# Mutating a minibinder against a Klebsiella oxidoreductase

The target was an SDR family NAD(P)-dependent oxidoreductase from Klebsiella pneumoniae.

Target sequence: MARVVVITGGGTGIGAACPRLMRAAGDRVFITGRREAPLQAVADETGATALVGDAADGEVWRQRLLPAILDQTGGIDVLICSAGGQSAKADRRE

Starting binder, 92 residues: MSEAEKLARAILRVVDEHEEEGEPVGIKTIGGIRVVVPPGWSAVSEEDAEERLRALEEALGIELSEEERERLRAHWRRAAAERLYERLRRER

All structures and binding outcomes here were computed, not measured.

1. The first candidate carried G32K+L60H, and predicted affinity fell sharply from that of the starting design, the initial baseline. Leu60, in the binder's second helix, had rested against target Trp61 and Leu79, while loop residue Gly32 had no consistent contact. The new complex could not be modelled reliably. A polar histidine may have suited that oily patch poorly, though losing a flexible glycine could also have mattered.

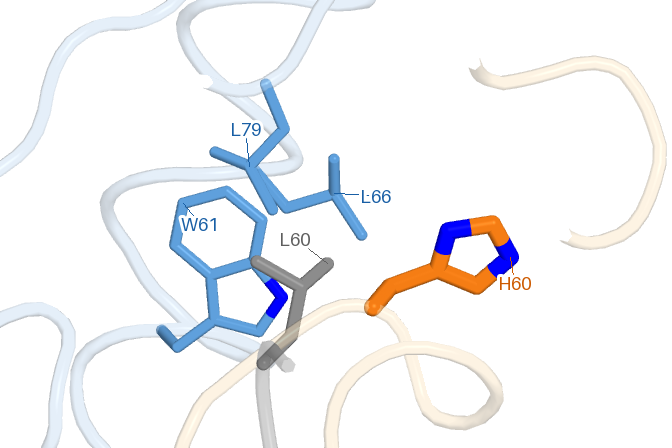
L60H near target Trp61, Leu66 and Leu79, with the old side chain in gray, the new one in orange and target residues in blue. In every panel, a dashed line is a polar contact in that particular model; the text follows the consensus of the predictions, so the two can differ.

2. I11D+G61A gave a much worse predicted binder. Ile11, in the binder's first helix, had leaned on target Ile80. Aspartate found no lasting partner, and binder Ala4, Leu7 and Ala8 moved their contacts along the target helix. Binder position 61 only grazed target Gly58 before and after, so a charge on a hydrophobic face seemed the likelier problem.

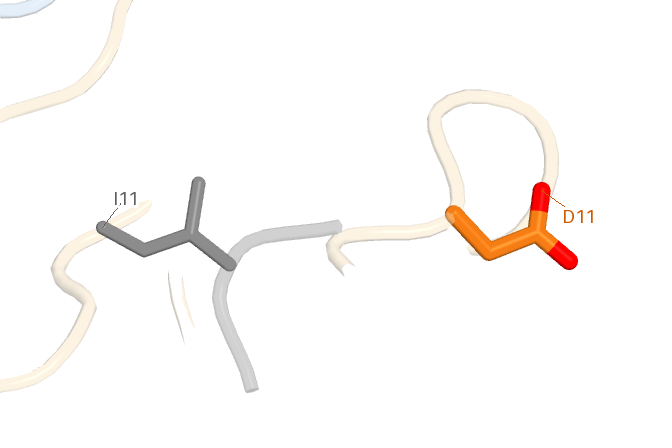
I11D, with the old binder overlaid on the new pose and no target residue near enough to draw.

3. With L60W+E82Y, the complex was predicted to be far looser than the baseline, and no dependable pose emerged. Tryptophan may have been too bulky for the binder leucine's place beside target Trp61 and Leu79. However, the candidate also replaced Glu82, which had hydrogen-bonded from the binder's third helix to the backbone of target Met1.

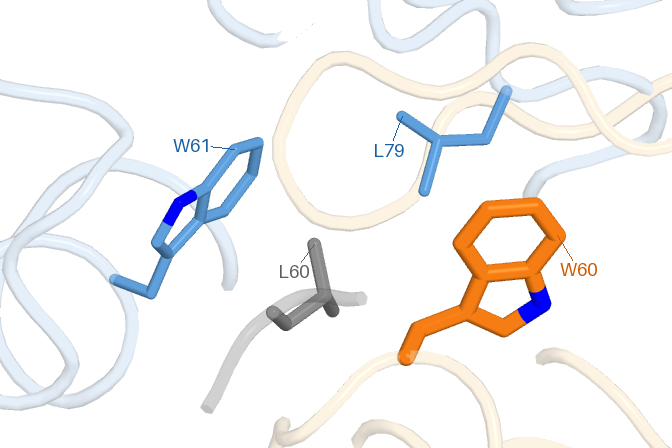
L60W overlaid on the earlier design's pose, beside target Trp61 and Leu79.

4. Next came I11Y+V35Y, and computed affinity dropped steeply. Binder Ile11 and Val35 had both touched target Ile80, one from the first helix and one from the second strand. The new arrangement was too uncertain to interpret, but two large aromatic rings could plausibly have crowded a space that had suited compact, branched side chains.

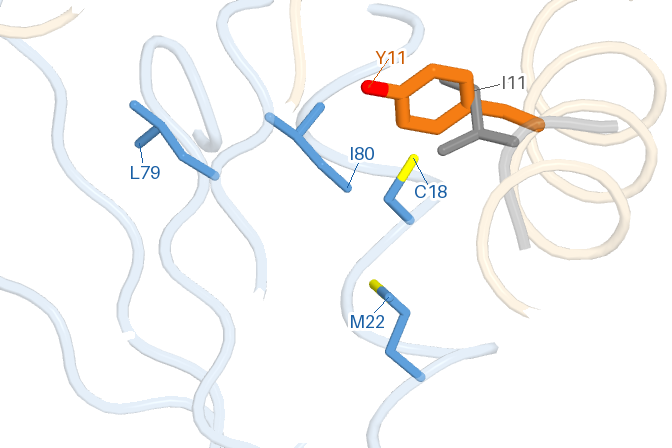
I11Y with target Cys18, Met22, Leu79 and Ile80.

5. R34L+A79R made a better predicted binder and became the baseline. Leu34 kept the binder strand's backbone hydrogen bond to target Cys81 and added packing against that residue. In the third helix, Ala79 had hardly reached the target. Arginine formed a salt bridge with target Asp77 and a hydrogen bond to the Met1 backbone, despite lying against the similarly charged target Arg3. Either mutation, or both, could have supplied the gain.

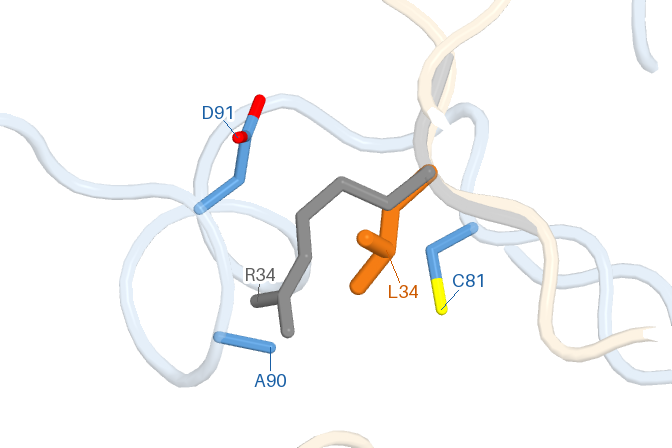
R34L with target Cys81, Ala90 and Asp91.

6. The complex bearing V15D+V36L was expected to be looser than the baseline. In the binder's first helix, Asp15 traded valine's hydrophobic contact with target Val78 for a salt bridge to Arg3, while binder Asp16 and Glu19 lost their bridges to that arginine. Binder Leu36 preserved both the backbone bond and the packing with target Leu79. The new charge appeared to displace existing interactions.

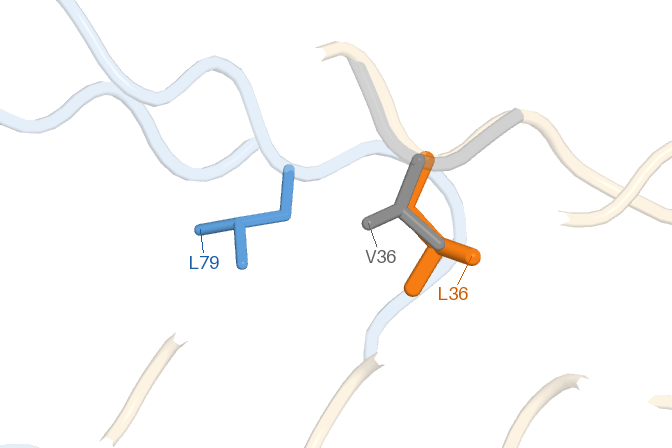
V36L beside target Leu79.

7. For V35Q+H75N, modelled affinity worsened greatly. Binder Gln35 lost valine's contact with target Ile80, the pose shifted, and the strand's backbone bonds to target Leu79 and Cys81 disappeared. In the third helix, Asn75 still met target Gly74 and Gly75 but lacked histidine's contact with Met1 and hydrogen bond to Asp77. The strand pairing may have needed a hydrophobic side chain to support it.

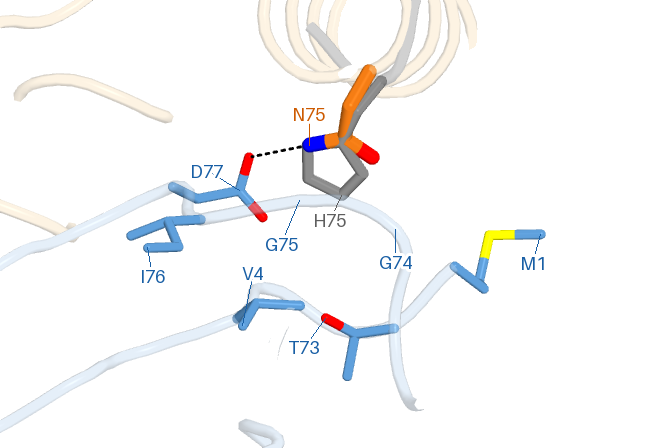
H75N with target Met1, Gly74, Gly75, Asp77 and nearby residues.

8. A8Y+R79K produced a much poorer binder in the prediction. Binder Ala8 had sat against Ala17 and Cys18 in a target helix. Tyrosine met Ile14, Gly15 and Cys18 instead, and binder Ala4 lost target Gly13. Binder Lys79 retained the salt bridge to target Asp77 and the bond to the Met1 backbone, making bulk between the helices the more plausible cause.

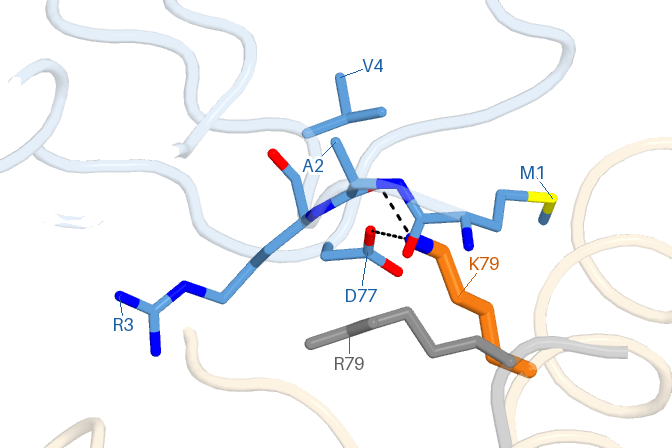
R79K with target Met1, Ala2, Arg3, Val4 and Asp77.

9. With D16E+R79I, the modelled complex was looser than the baseline. Although Glu16 kept its negative charge, it lost the binder's salt bridge from that position to target Arg3. Binder Ile79 touched target Met1 but could not reproduce arginine's hydrogen bond or its bridge to Asp77. Polar links thus vanished from two binder helices at once, and their costs could not be separated.

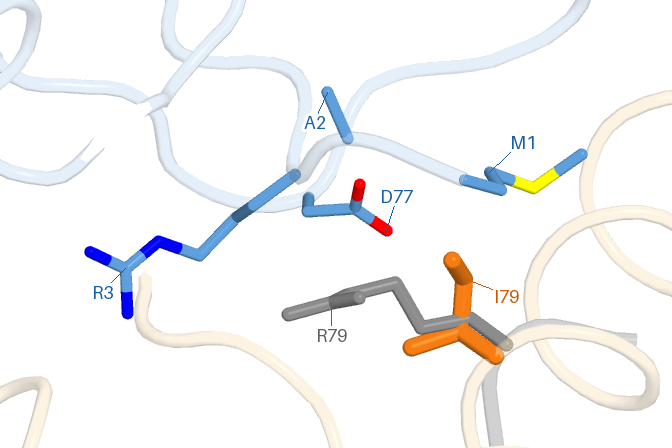
R79I with target Met1, Ala2, Arg3 and Asp77.

10. The tenth candidate carried I62M+R71M, and predicted affinity held about level, so the baseline stayed. In a binder loop, Met62 exchanged a contact with target Gly58 for Trp61, Arg62 and Leu66. In the third helix, Met71 still touched target Leu70 and reached Gly74, but gave up a hydrogen bond to the Leu70 backbone and a salt bridge to Asp71. Added packing may have offset the polar losses.

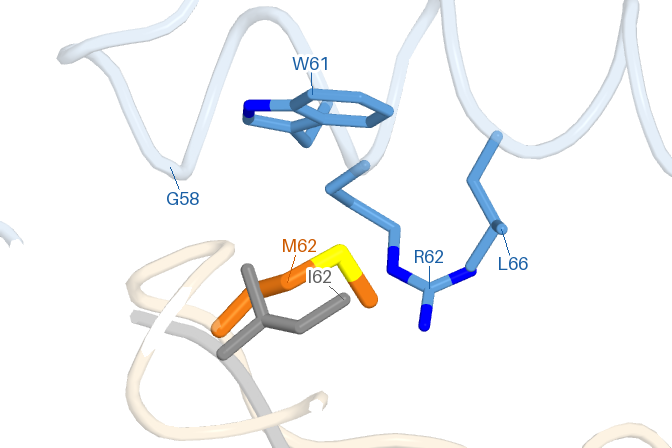
I62M with target Gly58, Trp61, Arg62 and Leu66.

11. A4G+L72T yielded a far weaker predicted binder. Binder Ala4 had nestled against target Gly13, and binder Leu72 against target Gly75; both replacements only brushed the surface. Binder Arg71 also lost its bridge to target Asp71. Glycine and threonine offer less hydrophobic surface and favor helices less than the residues they replaced, so either could have loosened the fit.

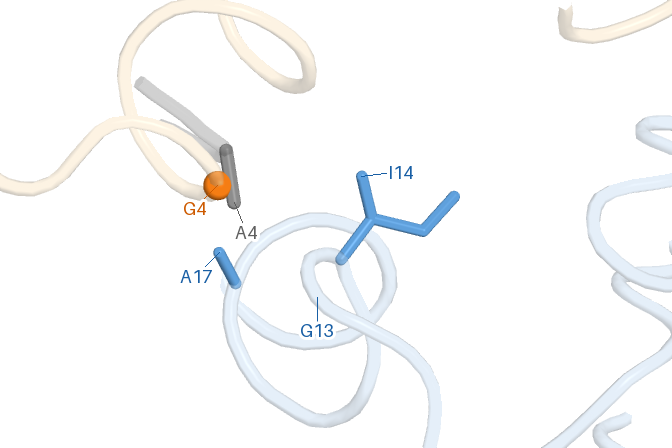
A4G with target Gly13, Ile14 and Ala17.

12. The complex bearing V36I+P38F was predicted to be tighter, and this candidate became the baseline. Both mutations lay in the binder's second strand. Ile36 kept the backbone bond and packing with target Leu79, although binder Leu56 and Leu60 lost touch with that residue. Pro38 had rested on target Asp77 and Val78, whereas Phe38 lay against Asp77 and bonded to its backbone. Proline has no amide hydrogen to donate, so replacing it plausibly extended the strand pairing, though neither mutation was tried alone.

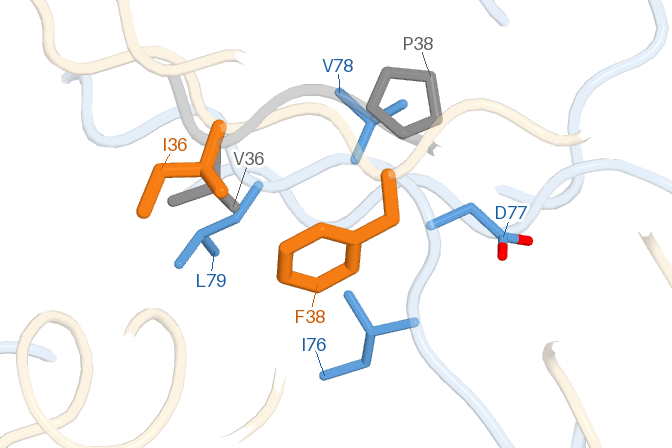
V36I+P38F alongside target Ile76, Asp77, Val78 and Leu79.

13. After E68Q+L72V, computed affinity was essentially unchanged, and neither mutation was kept. In the binder's third helix, Gln68 lost the salt bridge to target Arg62 and Val72 lost contact with target Gly75, but both still touched target Leu70. Binder Ile62 and Leu64 picked up contacts with the same target helix, which may have compensated.

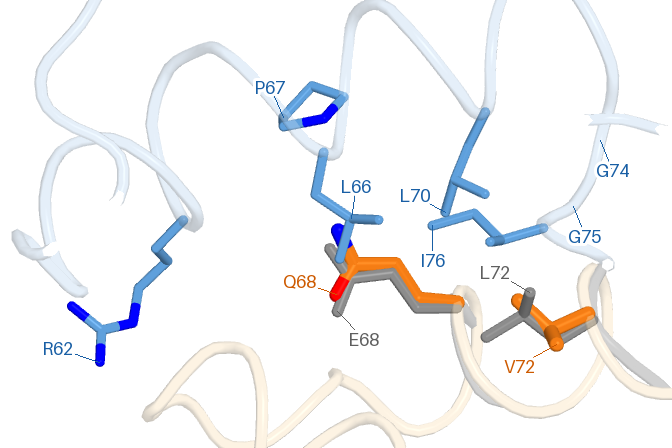
E68Q+L72V with target Arg62, Leu66, Leu70, Gly75 and their neighbors.

14. F38H+L60K was modelled as a much worse binder. Binder His38 kept the backbone bond to target Asp77 but not the packing. Binder Lys60 lost contact with target Trp61, the pose moved, and the adjacent binder loop let go of target Gly58 and Arg62. A charge in place of leucine may have unsettled this hydrophobic corner, though histidine could have contributed.

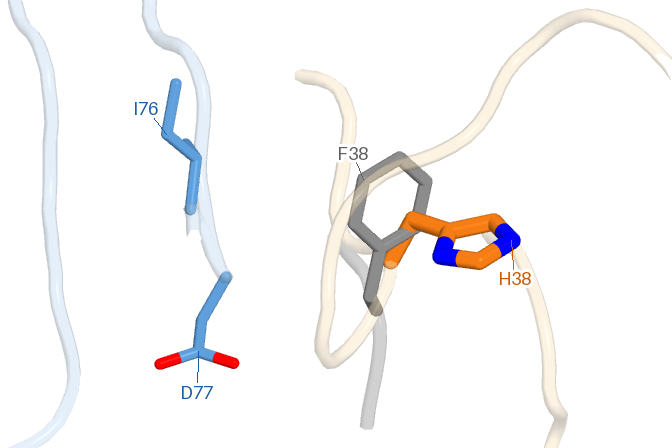
F38H beside target Ile76 and Asp77.

15. With L7F+L60V, the predicted complex was about as tight as the baseline, which was retained. Binder Phe7 took over leucine's contact with target Ile14, and binder Val60 still met target Trp61. Unlike the histidine, tryptophan and lysine tried earlier at position 60, valine was both compact and nonpolar, which probably explains why it was tolerated.

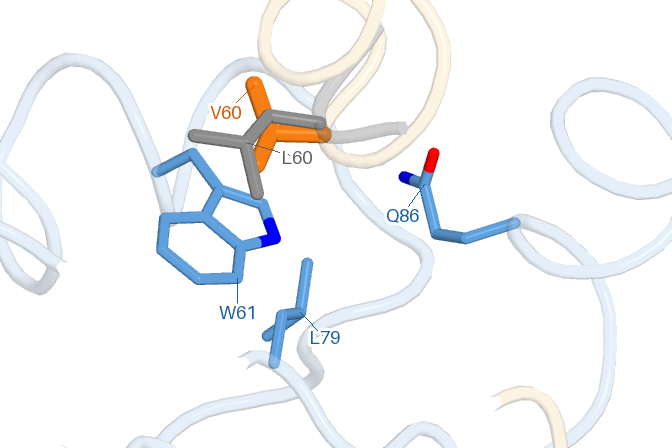
L60V with target Trp61, Leu79 and Gln86.

16. The next pair was E63D+E68Q, and predicted affinity stayed roughly the same, leaving the baseline in place. Asp63 lost the hydrogen bond that the binder's loop backbone had made to target Arg62. Binder Gln68 again gave up its salt bridge to that arginine while staying against target Leu70. These polar links therefore appeared to contribute little.

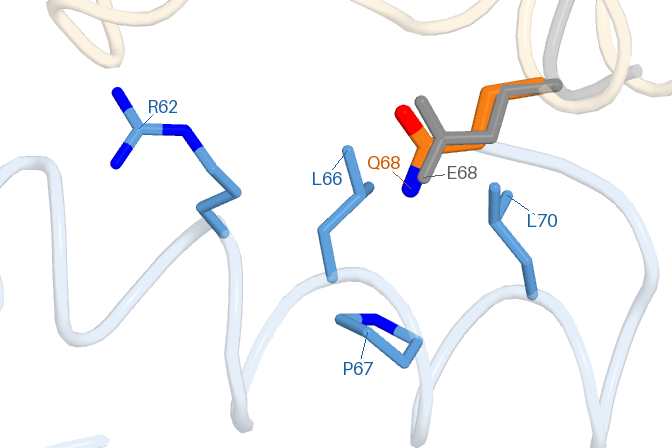
E68Q with target Arg62, Leu66, Pro67 and Leu70.

17. F38Y+H75S gave a worse predicted binder. Binder Tyr38 preserved phenylalanine's backbone bond and packing with target Asp77. Binder Ser75, however, only skimmed target Gly74 and Gly75, losing histidine's contact with Met1 and hydrogen bond to Asp77. As with the earlier asparagine, the smaller side chain seemed unable to span this site.

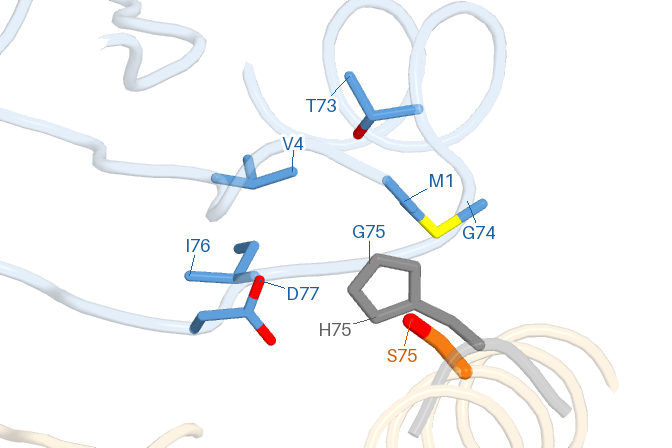
H75S with target Met1, Gly74, Gly75, Asp77 and nearby residues.

18. The complex bearing A8R+R71F was expected to be far looser than the baseline, and its pose could not be trusted. A long, charged side chain probably fitted poorly where binder Ala8 had met target Ala17 and Cys18. Binder Phe71 could not make arginine's polar links to target Leu70 and Asp71, but methionine had lacked them too without a net penalty, so suspicion fell mainly on position 8.

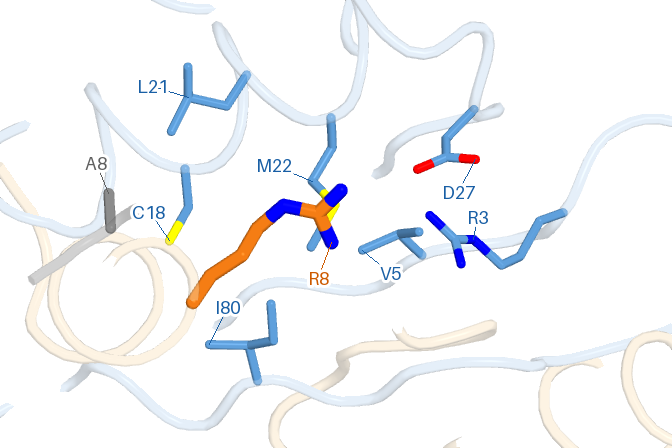
A8R overlaid on the earlier design's pose, with nearby target residues including Cys18, Leu21, Met22 and Ile80.

The best design overall was candidate 12, carrying R34L+V36I+P38F+A79R. It had a confidently modelled interface and was predicted to bind far better than the starting design.

Final binder: MSEAEKLARAILRVVDEHEEEGEPVGIKTIGGILVIVFPGWSAVSEEDAEERLRALEEALGIELSEEERERLRAHWRRRAAERLYERLRRER

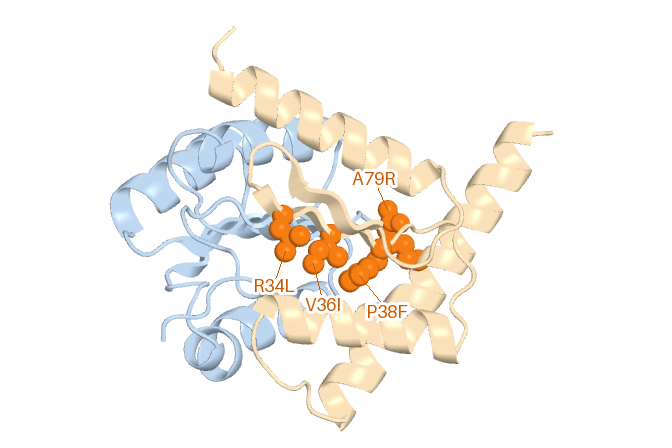
The final complex, with the target in pale blue, the binder in pale orange and the side chains changed from the start as orange spheres.

For this target, the predictions favored a binder strand paired with target Asp77, Leu79 and Cys81. That meant hydrophobic side chains at binder positions 34 to 36 and a residue able to donate a backbone hydrogen bond at 38, here phenylalanine. In the binder's first helix, they favored alanine at 4 and 8 against the target helix, and branched hydrophobic residues at 11 and 15 against target Ile80 and Val78. Binder position 60 suited leucine or valine beside target Trp61.

The favored polar contacts clustered around target Met1, Arg3 and Asp77, with binder Asp16 and Glu19 pairing with the arginine, and binder His75 and Arg79 engaging the aspartate. Binder positions 62, 63 and 68 appeared more forgiving. Since mutations always came in pairs, these individual preferences remained inferences. Overall, the predictions argued against bulk at binder position 8, charged, polar or oversized residues at 11, 15, 35 and 60, and a smaller side chain at 75.